# An antibody Fv against a Streptomyces phage integrase domain

Target, from a Streptomyces phage integrase central domain-containing protein: MKTFARKVDAEAERTKMESRLNDGSYRDPAAARVKFAEVAESWLAAQLRLKRSTRSRYRGVLDVHVIPKWGTTPLDRIHFEDIAEWLADLLSSEATGGRKLSPRSVRKAYVVLSRVLGYAVKARRLAANPAVGVPCRR

Starting Fv, heavy and light variable domains: VH: QVQLVQSGAEVKKPGASVKVSCKAFGYNFDEHVMHWVRQAPGQGLEWVGWIYPDDGETRYAQKFQGRVTMTRDTSISTAYMELSRLRSDDTAVYYCARQNHTLFRALDSWGQGTMVTVSS VL: DIQMTQSPSSVSASVGDRVTIACQASQHINYSLNWYQQRPGKAPQLLIYAADSLLSGVPSRFSGSGSGTDFTLTINSLQPEDFATYYCQQNYNNSFTFGGGTKLEIK

Predicted complex (target, then binder):
Amino acid sequence: MKTFARKVDAEAERTKMESRLNDGSYRDPAAARVKFAEVAESWLAAQLRLKRSTRSRYRGVLDVHVIPKWGTTPLDRIHFEDIAEWLADLLSSEATGGRKLSPRSVRKAYVVLSRVLGYAVKARRLAANPAVGVPCRR
Amino acid sequence: QVQLVQSGAEVKKPGASVKVSCKAFGYNFDEHVMHWVRQAPGQGLEWVGWIYPDDGETRYAQKFQGRVTMTRDTSISTAYMELSRLRSDDTAVYYCARQNHTLFRALDSWGQGTMVTVSS
Amino acid sequence: DIQMTQSPSSVSASVGDRVTIACQASQHINYSLNWYQQRPGKAPQLLIYAADSLLSGVPSRFSGSGSGTDFTLTINSLQPEDFATYYCQQNYNNSFTFGGGTKLEIK
Repeated sequence: MKTFARKVDAEAERTKMESRLNDGSYRDPAAARVKFAEVAESWLAAQLRLKRSTRSRYRGVLDVHVIPKWGTTPLDRIHFEDIAEWLADLLSSEATGGRKLSPRSVRKAYVVLSRVLGYAVKARRLAANPAVGVPCRR
Repeated sequence: QVQLVQSGAEVKKPGASVKVSCKAFGYNFDEHVMHWVRQAPGQGLEWVGWIYPDDGETRYAQKFQGRVTMTRDTSISTAYMELSRLRSDDTAVYYCARQNHTLFRALDSWGQGTMVTVSS
Repeated sequence: DIQMTQSPSSVSASVGDRVTIACQASQHINYSLNWYQQRPGKAPQLLIYAADSLLSGVPSRFSGSGSGTDFTLTINSLQPEDFATYYCQQNYNNSFTFGGGTKLEIK
């Protein structure tokens, strides 16, 4: 029964964390449970003025670097400390399956993540952008 | 309609190379990651790698690193997989499959498969 | 690499039965789990993406559940066309991996 007890404990802890993340302003809870990839698609679709080549580069950054980690993560589960860990992992060969990203590529991944999350805040799906202030290696 | 059409069956000797093609129709080829997946006779599916056609970036499964090369020609919407130093256990059907970003990077369209037989 | 363990390797069932297929990941993959159906001599076809999202056009008797490490495909009220091999597949990172497959056979 360890699995059942751990599941119940995890659900209770998740609920506490969700309450603390929503402090200061109410948001529709169902809107915050939407997965990152859904918002990323909406964000990219809203970029109607981009040149086709620029849109393709954003698509690549999303599909290759950002969505592998975050795509199926509910918005309210994306936390500052996890983003910081992820950026550090992108520079590590272990986290990327033996392929490090350059600091420039890591910065691109961070910028795209932050823009999608900022879009989520403007769309009232998130109270605050958890990527703000995350250190990004030069 | 999304469609992926692969090149025909190949018979090769051990030590040779094979290059399989996958021509895409009905969507923007440049903006969708293309995967290659193989299946040995009577066995399960095995991921080989992917290519992003826009910039040619690739990722290969560790067991194929150093033997597989994925390329593309965006002007004819065609992806390629080349496997070198073939062994008898490379005998398999090789599929291309499109990653769909609106379906959380699932593989929503598959080619018909290309049988590669490696025998003496 | 993330290992995907699929069970059972085969199952015999009758038309109208309910069948459950399990898939377990070697690490937490959130909801990044897909299910494919492969009929003999054919390419695989996507059924379910993101653990529980049914692809448009797939019959509602198919459903997926789970998150983290433990996932399940359920087929309610089996039909003759459902006898095939089913694969789970993780896409949590850039190195996709498939489960070993479950062959569903008519009893």

The site was largely helical. In the starting complex, heavy CDR-H1 and CDR-H2 lay along the target helix that carried Ser56, Gly60 and Val64, while CDR-H3 reached toward target Ala37, Glu38 and Ile67. The light chain met target Pro68 and Lys69 and the loop from Thr72 to Pro74.

Binder residues are marked heavy or light, and numbering runs sequentially along each chain, without an antibody scheme. Every structure and outcome here reflects a computational prediction, not a laboratory measurement. Each mutant was made from the running best, initially the starting Fv, and compared with it.

## The heavy chain against the target helices

Heavy Phe104 to Pro replaced a CDR-H3 ring that rested against target Lys35, Ala37, Glu38, Gly71 and Thr72. Under this mutation, predicted affinity moved downward, and Phe stayed. The mutant could not be placed reliably on the target, so its contacts were unknown. Proline has little of phenylalanine's reach and restricts the backbone, and either property may have mattered.

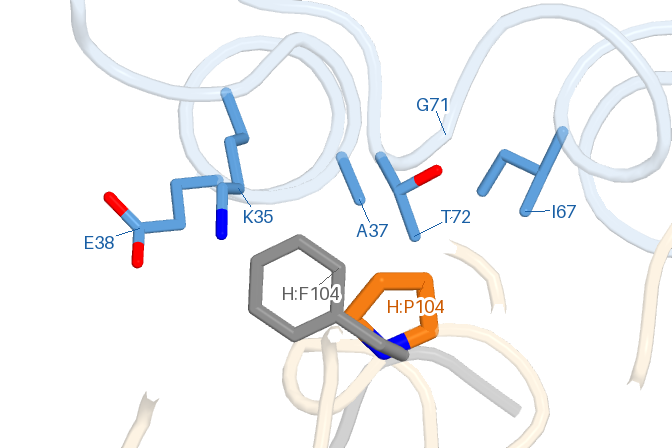
Heavy Phe104 to Pro, with the old side chain in gray, the new one in orange, and target residues including Lys35, Ala37, Glu38 and Thr72 in blue. Only one of the repeated predictions is pictured each time, with dashes for its possible hydrogen bonds; only those that persist from model to model count as bonds in the text.

Heavy Val33 to Ile lengthened a CDR-H1 side chain that only grazed target Asp63. The mutation seemed to enhance predicted affinity, and this mutant became the running best. Heavy Ile33 brushed both target Asp63 and Val64. Meanwhile, heavy Asn28 lost its hydrogen bond to target Arg52, heavy Glu31 its packing with target Ser56, and heavy Tyr52 its packing with target Arg59. The extra carbon may have filled space beside the helix, but such faint contacts did not fully explain the gain.

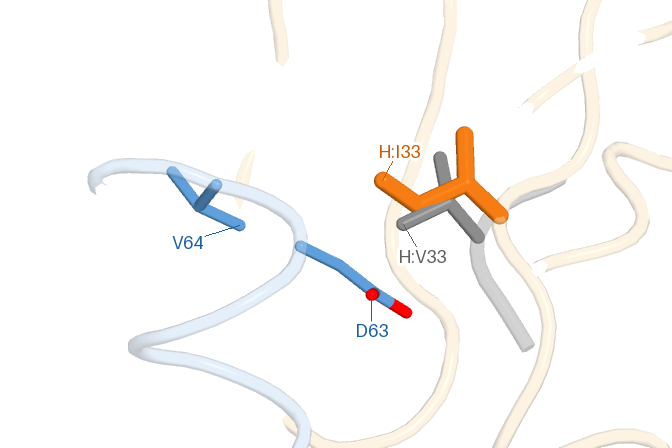
Heavy Val33 to Ile, beside target Asp63 and Val64.

Heavy Phe104 to Leu put a branched aliphatic group in place of the ring that spanned from target Lys35, Ala37 and Glu38 to Gly71 and Thr72. This binder was predicted to be looser than the running best and was set aside. Leucine held on to target Ala37 alone. Light Asn30 also lost its hydrogen bond to target Thr73, and light Tyr31 lost its packing with target Lys35 and its backbone hydrogen bond to target Thr72. Hydrophobicity was apparently not enough, and the broad ring may also have helped seat the neighboring light loop.

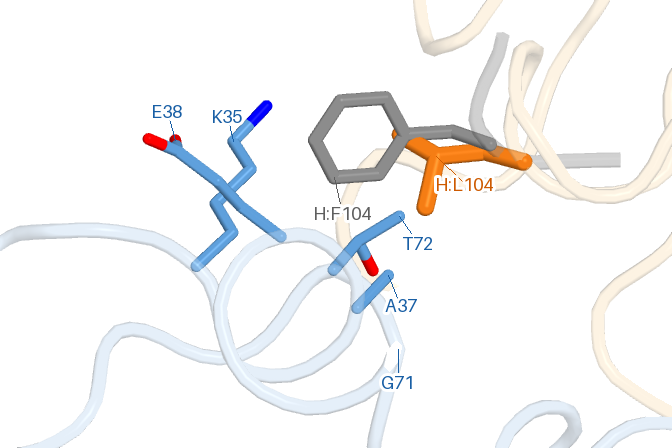
Heavy Phe104 to Leu, among target Lys35, Ala37, Glu38, Gly71 and Thr72.

## The light loops and heavy CDR-H2

Light Tyr31 to His changed a CDR-L1 residue that lay against target Lys35, Thr72 and Pro74 and made a backbone hydrogen bond to that threonine. The mutation weakened modelled binding to the target, so Tyr was retained. Histidine kept only the contact with target Lys35. Its smaller, more polar ring probably could not cover the lysine and the adjacent target loop at once.

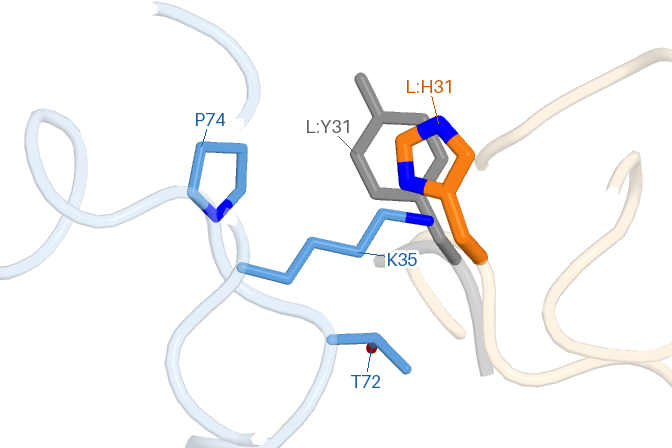
Light Tyr31 to His, with target Lys35, Thr72 and Pro74.

Light Asn94 to Ser shortened a CDR-L3 residue that hydrogen-bonded to the backbone of target Val64 and leaned on target Pro68 and Thr96. After this mutation, the binder was predicted to hold the target far more loosely than the running best did. Serine merely skimmed target Val64 and Pro68. Heavy Ile33 settled against target Asp63, but light Tyr31 came away from target Pro74. A backbone group in a helix can hardly move to meet a partner, so serine, although polar, was probably too short to keep the bond.

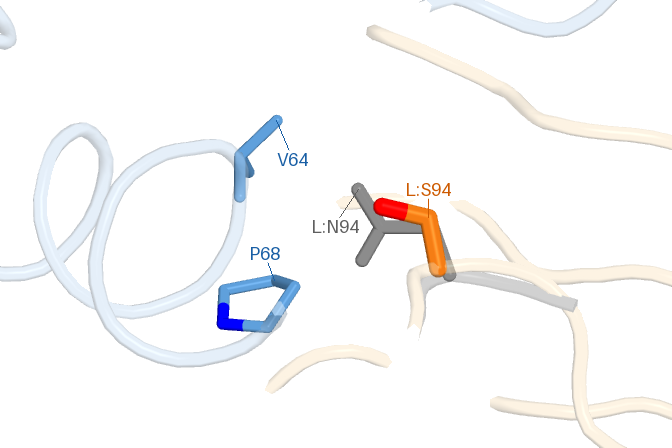
Light Asn94 to Ser near target Val64 and Pro68, with the old binder laid onto the new pose.

Heavy Arg59 to Lys conserved the charge of a CDR-H2 residue that packed against target Thr96 and hydrogen-bonded to its backbone. With this mutation, the complex was expected to form less readily, and Arg remained. Lysine preserved the hydrogen bond but not the packing, and heavy Tyr52 lost its bond to the backbone of target Gly60. Arginine's flat guanidinium group may have offered a surface that charge alone could not replace.

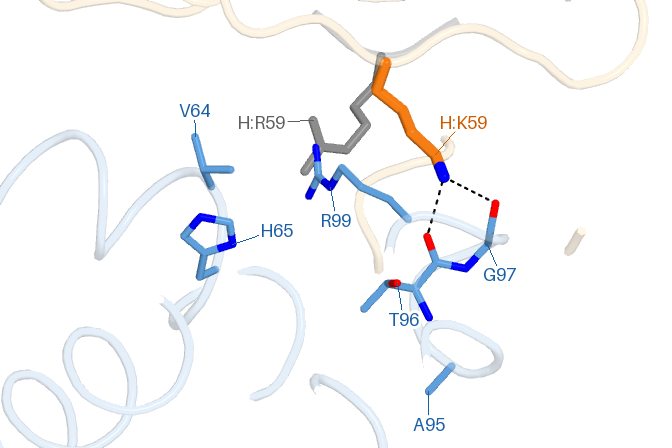
Heavy Arg59 to Lys, with target residues including Val64, Thr96 and Arg99.

Light Ala50 to Arg introduced a long, charged side chain in CDR-L2, where alanine made only glancing contact with target Lys35. Under this mutation, computed affinity fell steeply, and Ala was kept. No dependable arrangement of the complex emerged. Crowding and repulsion from target Lys35 were plausible causes, though there were no contacts to confirm either.

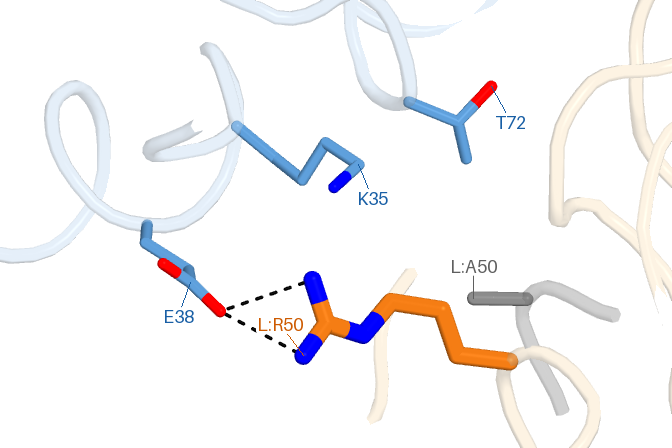
Light Ala50 to Arg, with target Lys35, Glu38 and Thr72.

Heavy Arg59 to Ile placed a branched hydrocarbon where arginine had both packed against target Thr96 and bonded to its backbone. The mutation seemed to diminish predicted affinity and was not carried forward. Isoleucine just reached target Arg99, and light Tyr31 lost its contact with target Pro74. Like lysine, isoleucine gave up the packing with target Thr96, which suggested that arginine's reach and shape mattered in this background.

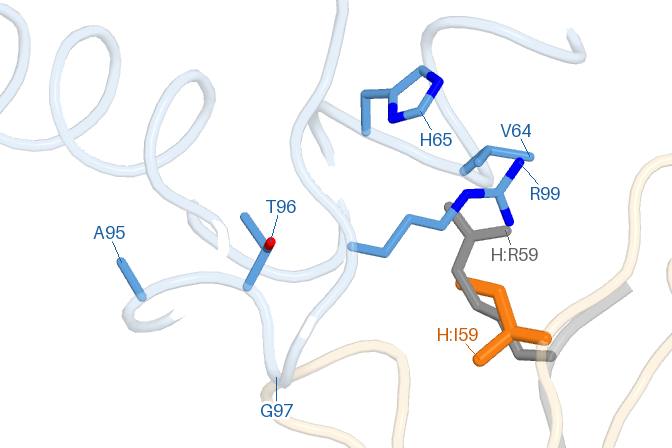
Heavy Arg59 to Ile, with target residues including Ala95, Thr96 and Arg99.

## CDR-H3 and CDR-L3 across the middle of the site

Heavy His101 to Asp put a negative charge on a CDR-H3 position that sat against target Glu41 and target Arg59. The prediction was for a much looser binder than the running best, and His stayed. The mutant's position on the target was too uncertain to read. Aspartate might have paired with the target arginine, but target Glu41 and Asp63 were also nearby, so repulsion and loss of the ring may have outweighed any attraction.

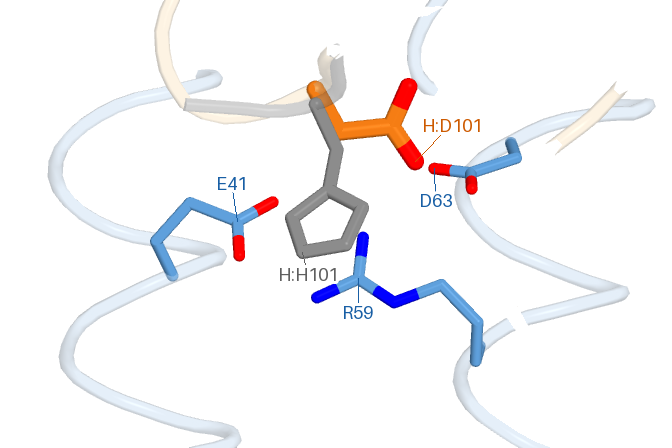
Heavy His101 to Asp, with the mutant laid onto the earlier design's pose beside target Glu41, Arg59 and Asp63.

Light Tyr92 to Trp enlarged a CDR-L3 aromatic residue that hydrogen-bonded to target Lys69. The mutation weakened predicted binding and was dropped. Tryptophan lay against the lysine without the hydrogen bond, while heavy Asn28 regained its bond to target Arg52. The tyrosine hydroxyl was probably worth more here than a larger ring.

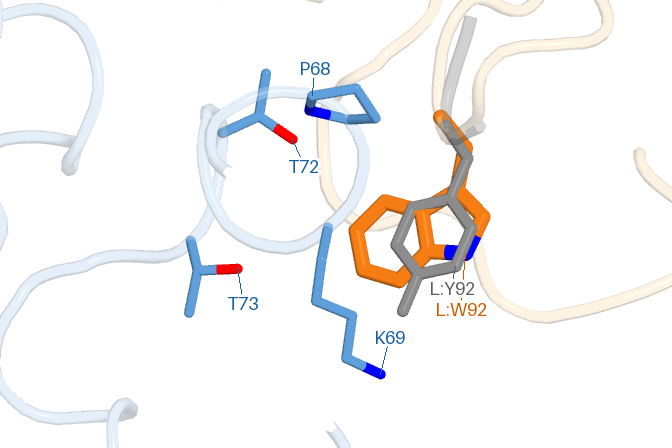
Light Tyr92 to Trp, with target Pro68, Lys69, Thr72 and Thr73.

Heavy Arg105 to Lys exchanged one cation for another where CDR-H3 pressed against target Ile67 and Pro68. After this mutation, the modelled hold on the target was far looser than that of the running best, which stayed in place. No trustworthy pose was available to explain the drop. Because arginine had touched nonpolar residues, its shape or its support of the loop may have counted for more than its charge.

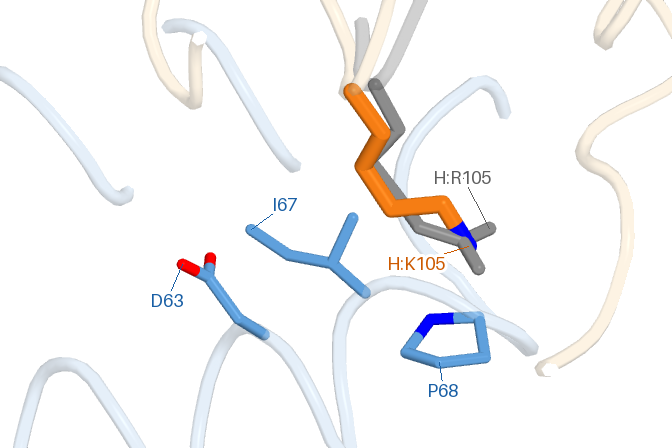
Heavy Arg105 to Lys, with target Asp63, Ile67 and Pro68.

## Around target Thr72 and Pro68

Heavy Phe104 to Met substituted a flexible chain for the ring lodged among target Lys35, Ala37, Glu38, Gly71 and Thr72. With methionine there, the complex was expected to form less readily, so Phe was kept. Methionine preserved all of those contacts except target Gly71. Together with proline and leucine, it suggested that this patch favored a rigid, flat ring, and that touching similar residues did not guarantee a similar fit.

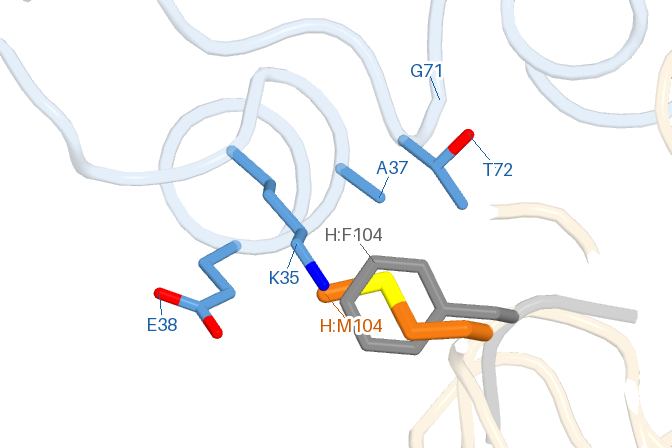
Heavy Phe104 to Met, among target Lys35, Ala37, Glu38, Gly71 and Thr72.

Light Ser32 to Asn extended a CDR-L1 residue that hydrogen-bonded to target Thr72 through both its side chain and its backbone. Under this mutation, predicted affinity moved upward, and light Asn32 joined heavy Ile33 in the running best. Asparagine lacked the backbone bond, but it kept a side-chain bond and added packing against target Thr72. Heavy Ile33 also closed in on target Asp63. The larger amide probably fitted more snugly while still offering the threonine a polar partner.

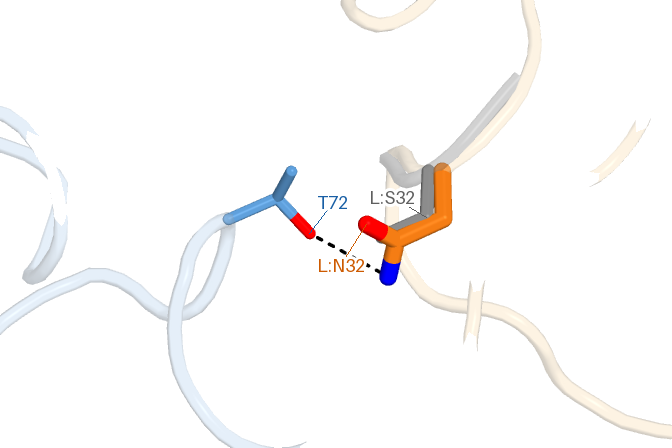
Light Ser32 to Asn, beside target Thr72.

Heavy Phe104 to Met was then made with light Asn32 present, where the ring still touched target Lys35, Ala37, Glu38, Gly71 and Thr72. The mutation seemed to diminish computed affinity greatly and was discarded. Methionine now reached only target Lys35 and Ala37. Light Tyr31 lost its backbone bond to target Thr72 and its contact with target Pro74, and light Tyr92 lost its bond to target Lys69. As with leucine, the losses spread to the light chain, perhaps because this background relied more on the ring for its seating.

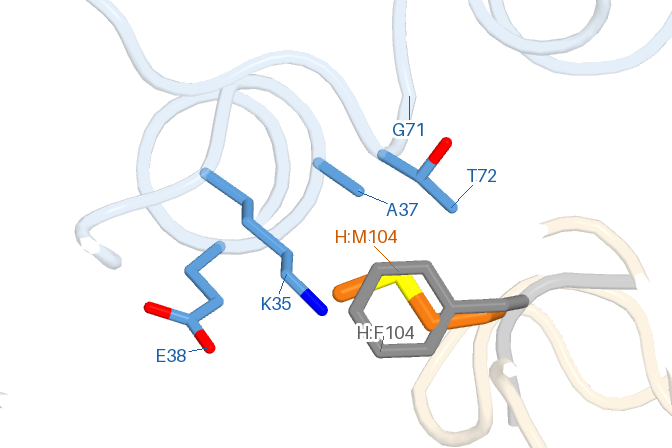
Heavy Phe104 to Met, shown with target Lys35, Ala37, Glu38, Gly71 and Thr72.

Light Asn93 to Leu put a nonpolar side chain on a CDR-L3 position that scarcely met target Pro68. The mutation strengthened predicted binding and was carried forward. Leucine rested against target Lys69, and its backbone hydrogen-bonded to the backbone of target Pro68. Light Tyr92 gained packing with the same lysine, while heavy His101 traded its contact with target Glu41 for a hydrogen bond to target Asp63. Lysine has a hydrocarbon stem beneath its charge, and covering it may have drawn the loop close enough for the backbones to pair.

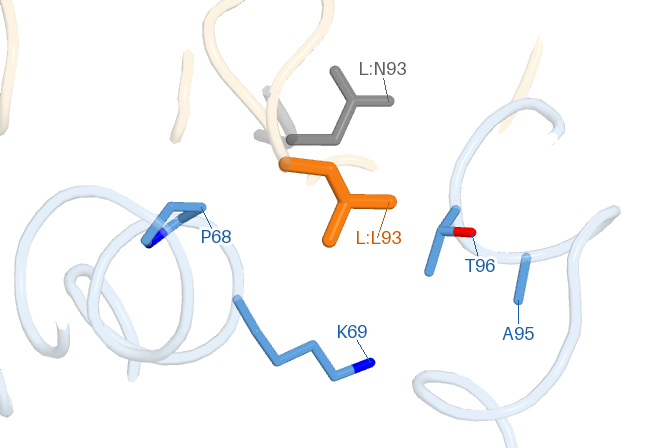
Light Asn93 to Leu, with target Pro68, Lys69, Ala95 and Thr96.

## The whole interface

The overall best design combined heavy Val33 to Ile, light Ser32 to Asn and light Asn93 to Leu. Its predicted binding was far better than that of the starting Fv, and its interface was modelled with confidence.

Its sequence: VH: QVQLVQSGAEVKKPGASVKVSCKAFGYNFDEHIMHWVRQAPGQGLEWVGWIYPDDGETRYAQKFQGRVTMTRDTSISTAYMELSRLRSDDTAVYYCARQNHTLFRALDSWGQGTMVTVSS VL: DIQMTQSPSSVSASVGDRVTIACQASQHINYNLNWYQQRPGKAPQLLIYAADSLLSGVPSRFSGSGSGTDFTLTINSLQPEDFATYYCQQNYLNSFTFGGGTKLEIK

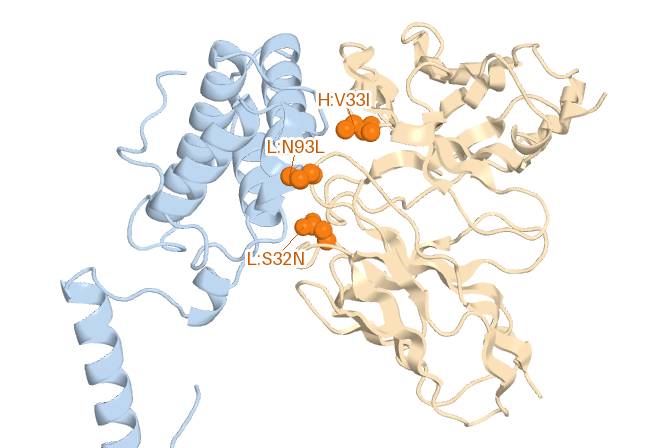
The whole final complex, with the target in pale blue, the binder in pale orange, and the side chains that differ from the start as orange spheres.

The predictions favored a binder anchored by an aromatic ring at heavy 104, between target Ala37 and Thr72, supported by histidine at heavy 101 and arginine at heavy 105. On the light chain, they favored tyrosines at 31 and 92, and asparagines at 32 and 94 to hydrogen-bond with target Thr72 and the target Val64 backbone. Medium-sized hydrophobic side chains suited heavy 33, beside target Asp63, and light 93, against target Lys69. Arginine was preferred at heavy 59 when tested, although in the final complex it had left target Thr96 and sat near the like charge of target Arg99, so its role was less certain.

The predictions argued most strongly against a bulky cation at light 50, an acid at heavy 101, a shorter side chain at light 94, lysine at heavy 105 and loss of the ring at heavy 104. Even conservative swaps at established contacts lowered predicted affinity when they gave up a ring, a guanidinium group or a side-chain hydrogen bond. The favored changes kept those features and added modest contact beside them.